The target was the anti-sigma B factor RsbW from unclassified Actinomycetota, possibly just one domain of it.

Target sequence: MDDYVKIDIPAKAEFVSLGRLALSGLLRSRGGYSEDALDDLKLALTEACSNSVRHAYDHDEGQVHLEFTVHSDRVTLLIRDEGGGFHEEDDDCPECRGFDGLHLAEGGMGMSIIRAVVDGFDLQKPNGGGTVLILTKHRDL

Starting minibinder: MSEELKNELIARLIEALDSPGEDEPSYLNETITPHLRIEVGPSKLDEEAKRFILELFRAAIRLAQ

The two are predicted to dock like this:
Amino acid sequence: MDDYVKIDIPAKAEFVSLGRLALSGLLRSRGGYSEDALDDLKLALTEACSNSVRHAYDHDEGQVHLEFTVHSDRVTLLIRDEGGGFHEEDDDCPECRGFDGLHLAEGGMGMSIIRAVVDGFDLQKPNGGGTVLILTKHRDL
Amino acid sequence: MSEELKNELIARLIEALDSPGEDEPSYLNETITPHLRIEVGPSKLDEEAKRFILELFRAAIRLAQ
């Protein structure tokens, strides 16, 4: 039986810190991850949750669902929302393409940062809406 | 959340952490607000795991105010 933490939080920036606390506490209590690996995972979690907070909900309320599972050789982070998802026309906007560093860089830099610090990255768009991001980091101790 | 409710939740958590079954699955599943829920499924409740779980719930209760 693998150790896990599951958290449903309001889709609000102040609650992302709870996800980071849960992730670091879970991994420190089990061992197997260096401080650099923990920092990488906390950075990835923060960027992933920020994407859900900014892009998932047009309305007053929403949740982010977090699942952290410690396997024998790796940890998996699942980040899920039920929001509307990304808007495709924003990616095809000519002005957005002309500003490769500023507008798309914050959104694109978030995903690029995540990909740079994890070993596995899987982004899913379920038919019922929302986004599921699954991240993997191997043990390094 | 009232101070009495916070204290009751923490007391229940402390009691649950002190009485694990030897061969039974050990987990906690608490809804703190309608939008804030924590579930923990440790395979082993050593002192470090207990401390982590308490810190997590205290932080969640503080944020839920």
């Amino acid at each position: 039986m693998d150790d896990y933490v599951k958290i449903d939080i309001p889709a609000k920036a102040e609650f992302v810190s709870l996800g980071r606390l849960a992730l670091s506490g879970l991994l420190r209590s089990r061992g197997g991850y260096s401080e650099d690996a923990l920092d990488d995972l906390k950075l990835a979690l923060t960027e992933a949750c920020s994407n859900s907070v900014r892009h998932a909900y047009d309305h007053d309320e929403g949740q982010v669902h977090l699942e952290f599972t410690v396997h024998s050789d790796r940890v998996t982070l699942l980040i899920r929302d039920e929001g509307g998802g990304f808007h495709e026309e924003d990616d095809d906007c000519p002005e957005c393409r002309g500003f490769d560093g500023l507008h798309l860089a914050e959104g694109g830099m978030g995903m690029s940062i995540i990909r740079a610090v994890v070993d596995g990255f899987d982004l899913q768009k379920p038919n019922g809406g929302g986004t599921v991001l699954i991240l993997t980091k191997h043990r390094d101790l | 959340m009232s101070e009495e409710l916070k204290n009751e939740l923490i007391a229940r958590l402390i009691e649950a952490l002190d009485s694990p079954g030897e061969d039974e699955p050990s987990y906690l599943n608490e809804t703190i607000t309608p939008h804030l829920r924590i579930e923990v499924g440790p395979s082993k409740l050593d002192e470090e795991a207990k401390r982590f779980i308490l810190e997590l719930f205290r932080a969640a209760i503080r944020l839920a105010q």

Every structure and every effect on binding described here came from computational prediction, not from measurement.

Predicted binding worsened sharply with the binder swaps tyrosine 27 to phenylalanine, leucine 56 to glutamate, alanine 59 to aspartate and alanine 60 to glutamate. In helix 2, Leu56 and Ala60 had covered target Leu18, with Leu56 also reaching Leu21 and Ala22. Glu60 found a salt bridge to target Arg20, but Glu56 only grazed Leu21 and the binder shifted. Acidic side chains probably suited this nonpolar patch poorly.

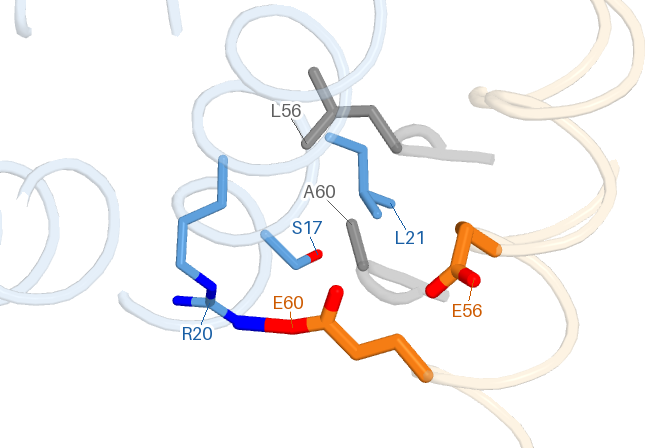
Leucine 56 to glutamate and alanine 60 to glutamate near target Ser17, Arg20 and Leu21, with the old binder overlaid on the new pose (old side chains gray, new orange, target blue). Only one of the repeated predictions is pictured each time, with dashes for its possible hydrogen bonds; some don't hold up in repeat predictions, and the text doesn't count them.

The next variant paired histidine 35 to tyrosine with phenylalanine 52 to leucine, and modelled binding was greatly diminished. Tyr35 kept the loop's hold on target Gln63 and added Pro10. In helix 2, Phe52 had spanned target Val5, Ala22, Gly25 and Leu26, whereas the smaller leucine reached only Gly25, the likelier source of the loss.

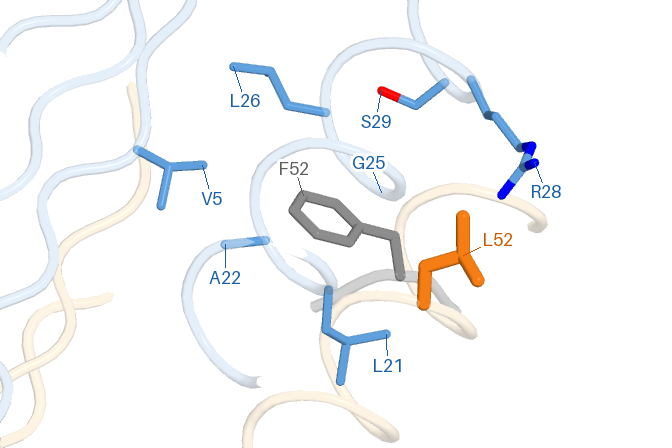
Phenylalanine 52 to leucine beside target Val5, Ala22, Gly25 and Leu26.

The computed verdict on tyrosine 27 to phenylalanine, leucine 36 to phenylalanine, valine 40 to lysine and phenylalanine 52 to tryptophan was much reduced binding. Trp52 retained the old ring's contacts and hydrogen-bonded to the backbone of target Gly25, while Phe36 added target Leu18. In strand 2, Lys40 traded packing against target Val5 for a salt bridge to Asp3. Burying Val5 may have mattered more, but the contacts did not clearly explain so large a drop.

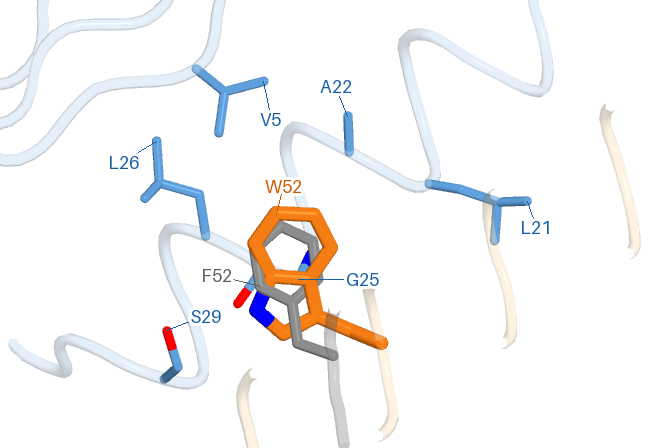
Phenylalanine 52 to tryptophan among target Val5, Ala22, Gly25 and Leu26.

For proline 34 to leucine with phenylalanine 52 to histidine, expected binding was far lower. The variant could not be placed reliably, so its contacts were unknown. Histidine brought polarity to a largely nonpolar site, and losing Pro34 may have loosened the loop beside target Gln63.

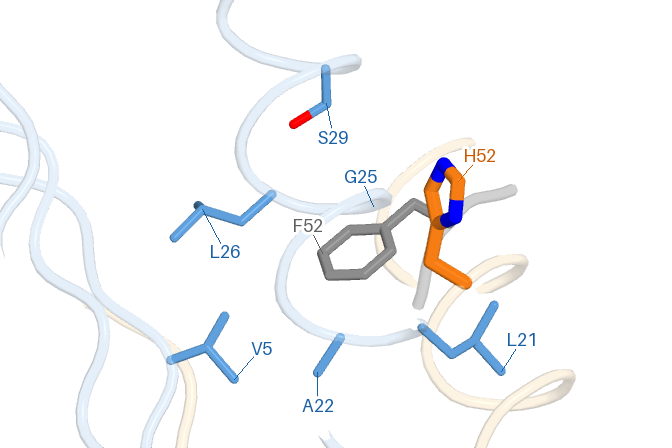
Phenylalanine 52 to histidine near target Val5, Ala22, Gly25 and Leu26.

Introduced together, phenylalanine 52 to glutamate and leucine 63 to tyrosine were a major setback for predicted binding. Tyr63 preserved the helix's contacts with target Phe15 and Leu18 and added a hydrogen bond to Ser17. Glu52 kept only target Gly25, plausibly because a carboxylate could not replace a ring against nonpolar side chains.

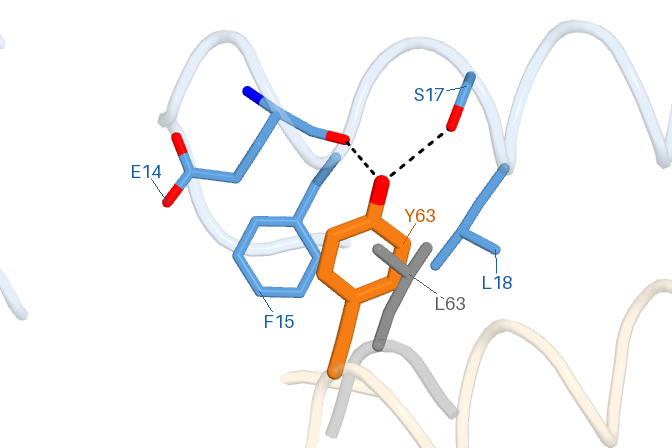
Leucine 63 to tyrosine beside target Phe15, Ser17 and Leu18.

Modelled binding fell steeply with isoleucine 38 to tyrosine and glutamate 39 to aspartate, and the pose was uncertain. Both lay in strand 2, which paired with a target strand. Ile38 had brushed target Lys6 and Ile7, while Glu39 had lain against Tyr4 and Lys6 and hydrogen-bonded to both. Added bulk or shortened reach could have disturbed that fit.

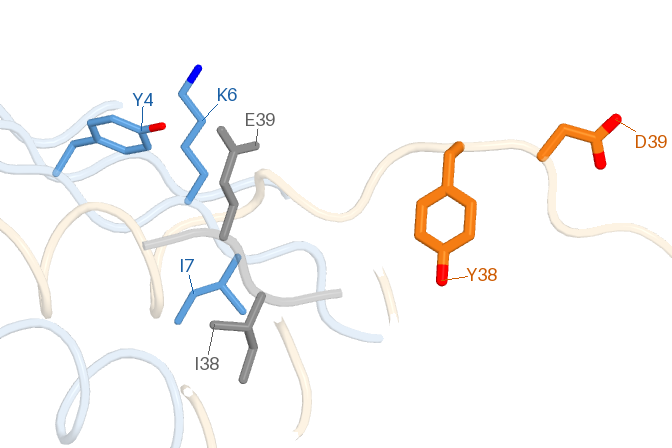
Isoleucine 38 to tyrosine and glutamate 39 to aspartate, overlaid on the earlier pose near target Tyr4, Lys6 and Ile7.

Another variant combined serine 43 to glutamate with glutamate 48 to valine, which diminished computed binding. Loop residue Ser43 had hydrogen-bonded to target Asp3, and glutamate instead set a like charge beside it, presumably causing repulsion. Val48, in helix 2, lost the contact with target Ser29.

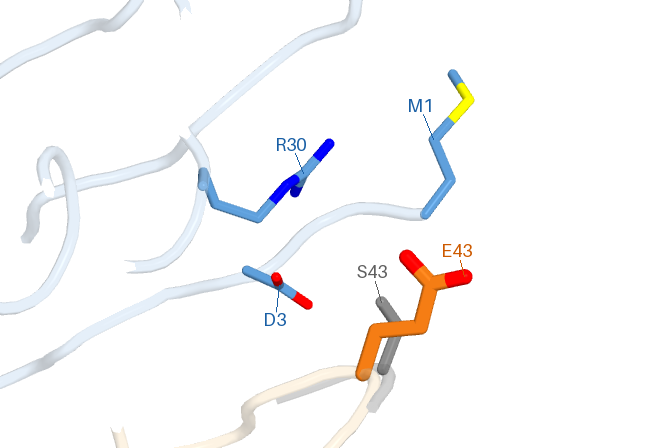
Serine 43 to glutamate near target Met1, Asp3 and Arg30.

The verdict on arginine 37 to proline with glutamate 39 to aspartate was a severe loss of predicted binding. No dependable pose emerged. Arg37 had held target Asp8 through both a salt bridge and backbone pairing. Proline has neither a charge nor a backbone NH, and probably disrupted the strand.

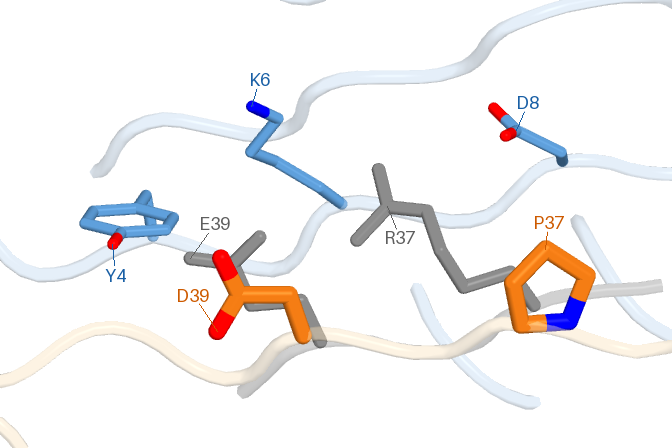
Arginine 37 to proline and glutamate 39 to aspartate near target Tyr4, Lys6 and Asp8.

For proline 25 to leucine, proline 34 to leucine, glutamate 48 to aspartate and leucine 63 to arginine, modelled binding was much lower. The placement was too doubtful to give contacts. One possible cause was arginine's charge where Leu63 had met the hydrophobic target residues Phe15 and Leu18.

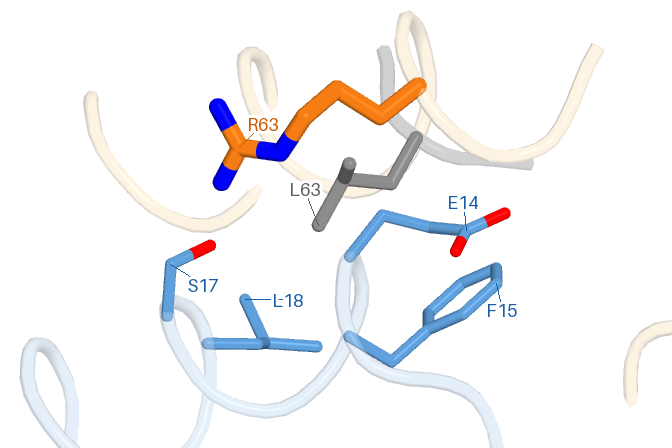
Leucine 63 to arginine, overlaid on the earlier pose near target Phe15 and Leu18.

Glutamate 39 to lysine, proline 42 to methionine, alanine 59 to valine and alanine 60 to arginine together dealt a heavy setback to expected binding. Lys39 kept backbone pairing with target Lys6 but lost the side-chain contacts there and at Tyr4, and Arg60 left target Leu18. New packing by Met42 (target Asp3, Leu26, Arg30) and Val59 (target Leu18, Leu21) apparently could not compensate.

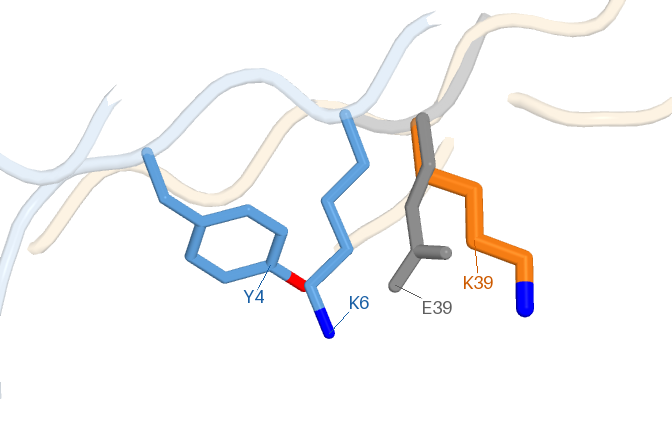
Glutamate 39 to lysine beside target Tyr4 and Lys6.

Predicted binding worsened greatly with proline 25 to isoleucine, glutamate 48 to leucine, phenylalanine 52 to leucine and leucine 56 to lysine. The complex could not be modelled with confidence. Shrinking Phe52 while putting a charge at 56 plausibly undermined the packing around target Ala22, which both had touched.

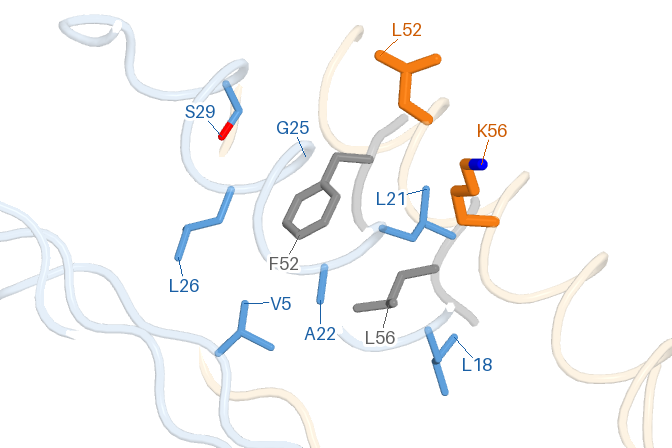
Phenylalanine 52 to leucine and leucine 56 to lysine, overlaid on the earlier pose near target Leu18, Leu21, Ala22 and Gly25.

Arginine 37 to isoleucine came next, with phenylalanine 52 to asparagine, and computed binding was diminished. Ile37 kept the backbone bond to target Asp8 but gave up the salt bridge. Asn52 touched and hydrogen-bonded to target Gly25, losing Val5, Ala22 and Leu26. Either loss could have contributed.

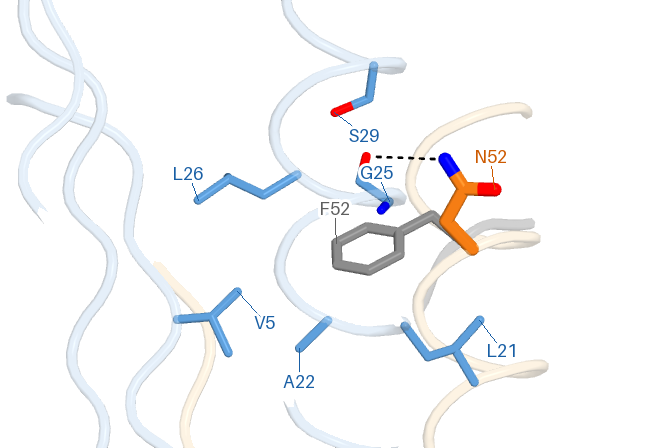
Phenylalanine 52 to asparagine near target Val5, Ala22, Gly25 and Leu26.

The modelled verdict on proline 34 to asparagine with proline 42 to lysine was greatly reduced binding, without a trustworthy pose. These prolines, at either end of strand 2, had only skimmed target Gln63 and Asp3, respectively, so the contacts left the drop unexplained.

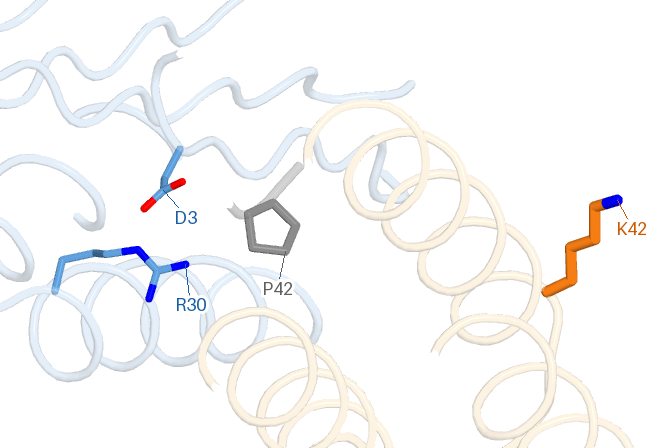
Proline 42 to lysine, overlaid on the earlier pose near target Asp3 and Arg30.

For tyrosine 27 to valine with histidine 35 to serine, predicted binding was higher, and this variant replaced the starting design as the running best. Val27, in strand 1, grazed target Tyr4 as tyrosine had. Ser35 shed the side-chain packing against target Gln63 but kept the backbone hydrogen bond. Neither swap added a contact, and the source of the gain was unclear.

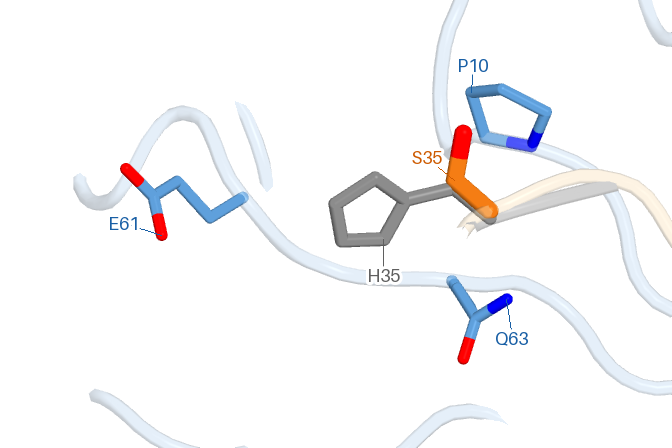
Histidine 35 to serine near target Pro10, Glu61 and Gln63.

Introduced into the new running best, proline 25 to glutamate, valine 27 to isoleucine, glutamate 48 to aspartate and phenylalanine 52 to alanine were a setback for expected binding. Glu25 lost target Met1, Asp48 fell short of Ser29, and Ala52 retained only Gly25. Binder Val40 also left target Val5, suggesting a generally looser fit.

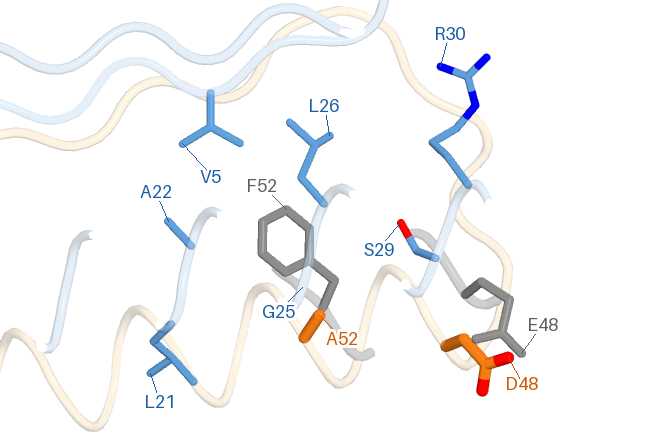
Phenylalanine 52 to alanine and glutamate 48 to aspartate near target Val5, Gly25, Leu26 and Ser29.

Computed binding dropped sharply with valine 40 to leucine and phenylalanine 52 to methionine. Leu40 still met target Val5, but Met52 touched only Gly25, suggesting that hydrophobicity alone could not replace the flat ring. Binder Ser43 also lost its hydrogen bonds to target Asp3, and binder Asp46 its salt bridge to target Arg30.

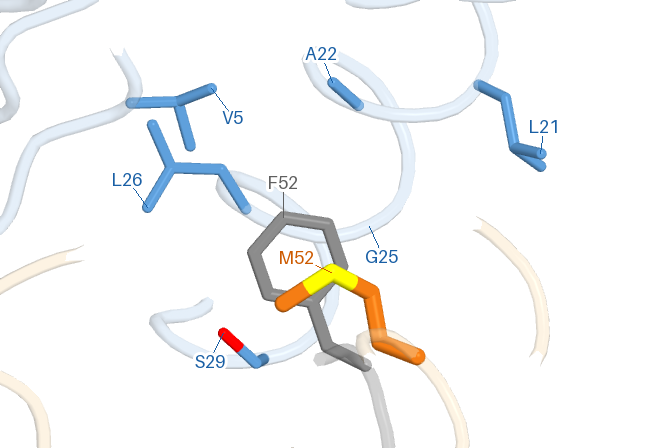
Phenylalanine 52 to methionine near target Val5, Ala22, Gly25 and Leu26.

A further variant combined proline 25 to alanine, serine 35 to glycine, proline 42 to serine and glutamine 65 to proline. Predicted binding was enhanced, making it the running best. Ala25 still met target Met1, Gly35 kept the backbone bond to target Gln63, Ser42 lightly touched target Met1 and Asp3, and position 65 still had no steady partner. These nearly unchanged contacts did not explain the gain, and no swap could be credited alone.

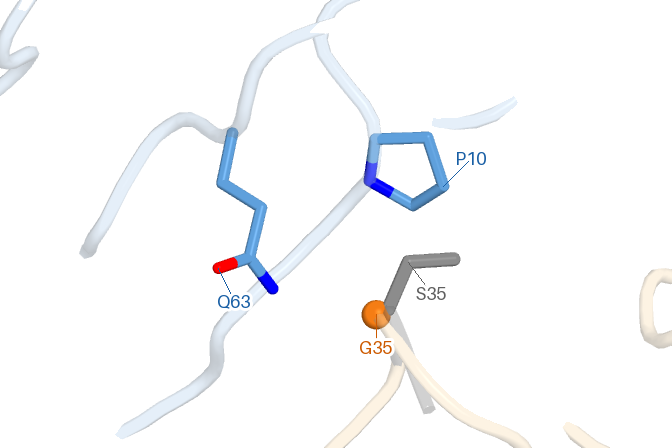
Serine 35 to glycine near target Pro10 and Gln63.

Against that running best, the verdict on arginine 37 to tyrosine, glutamate 39 to aspartate, valine 40 to serine and phenylalanine 52 to tyrosine was much weaker modelled binding. Backbone pairing survived at 37 and 39, but Tyr37 lost the salt bridge to target Asp8, Asp39 no longer lay against Lys6, and Ser40 only skimmed Val5. Tyr52 exchanged target Ala22 for Ser29, and binder Leu56 left target Leu18. The losses probably added up.

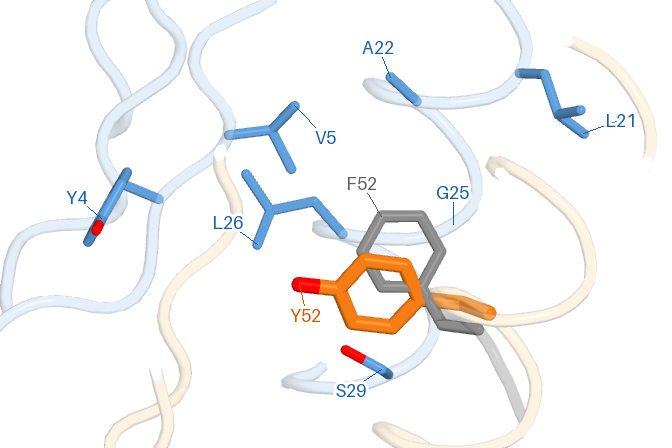
Phenylalanine 52 to tyrosine near target Val5, Ala22, Gly25, Leu26 and Ser29.

The best design overall carried Ala25, Val27, Gly35, Ser42 and Pro65. Its predicted binding was far better than the starting design's, and its interface was modelled with confidence.

Final sequence: MSEELKNELIARLIEALDSPGEDEASVLNETITPGLRIEVGSSKLDEEAKRFILELFRAAIRLAP

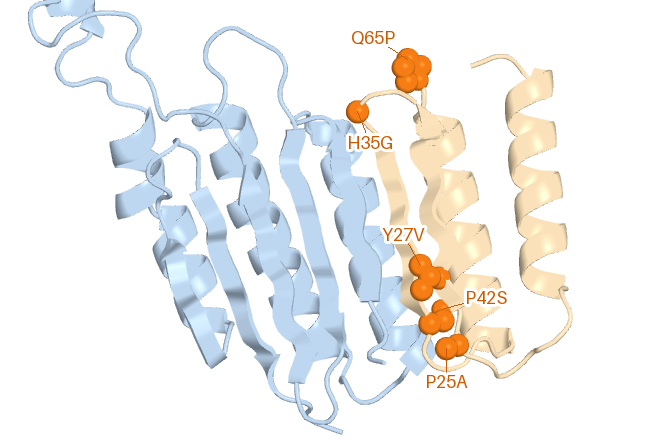
The final complex, with the target pale blue, the binder pale orange and side chains that differ from the start as orange spheres.

The predictions favored a binder that paired a strand with the target and laid a helix over its nonpolar patch, although no swap was tested alone. On the binder's strand, they favored positively charged Arg37 at target Asp8, long acidic Glu39 at Tyr4 and Lys6, nonpolar Ile38 and Val40 at Ile7 and Val5, and intact backbone pairing through Gly41. On the helix, they favored the Phe52 ring across target Val5, Ala22, Gly25 and Leu26, with nonpolar Leu56, Ala60 and Leu63 around target Leu18. At the rim, they retained Ser43, Asp46 and Glu48 against target Asp3, Arg30 and Ser29, and accepted small residues at binder positions 25, 27, 35 and 42. They argued against replacing Phe52, placing charge on the helix's nonpolar face, putting proline at 37 or setting an acid beside target Asp3.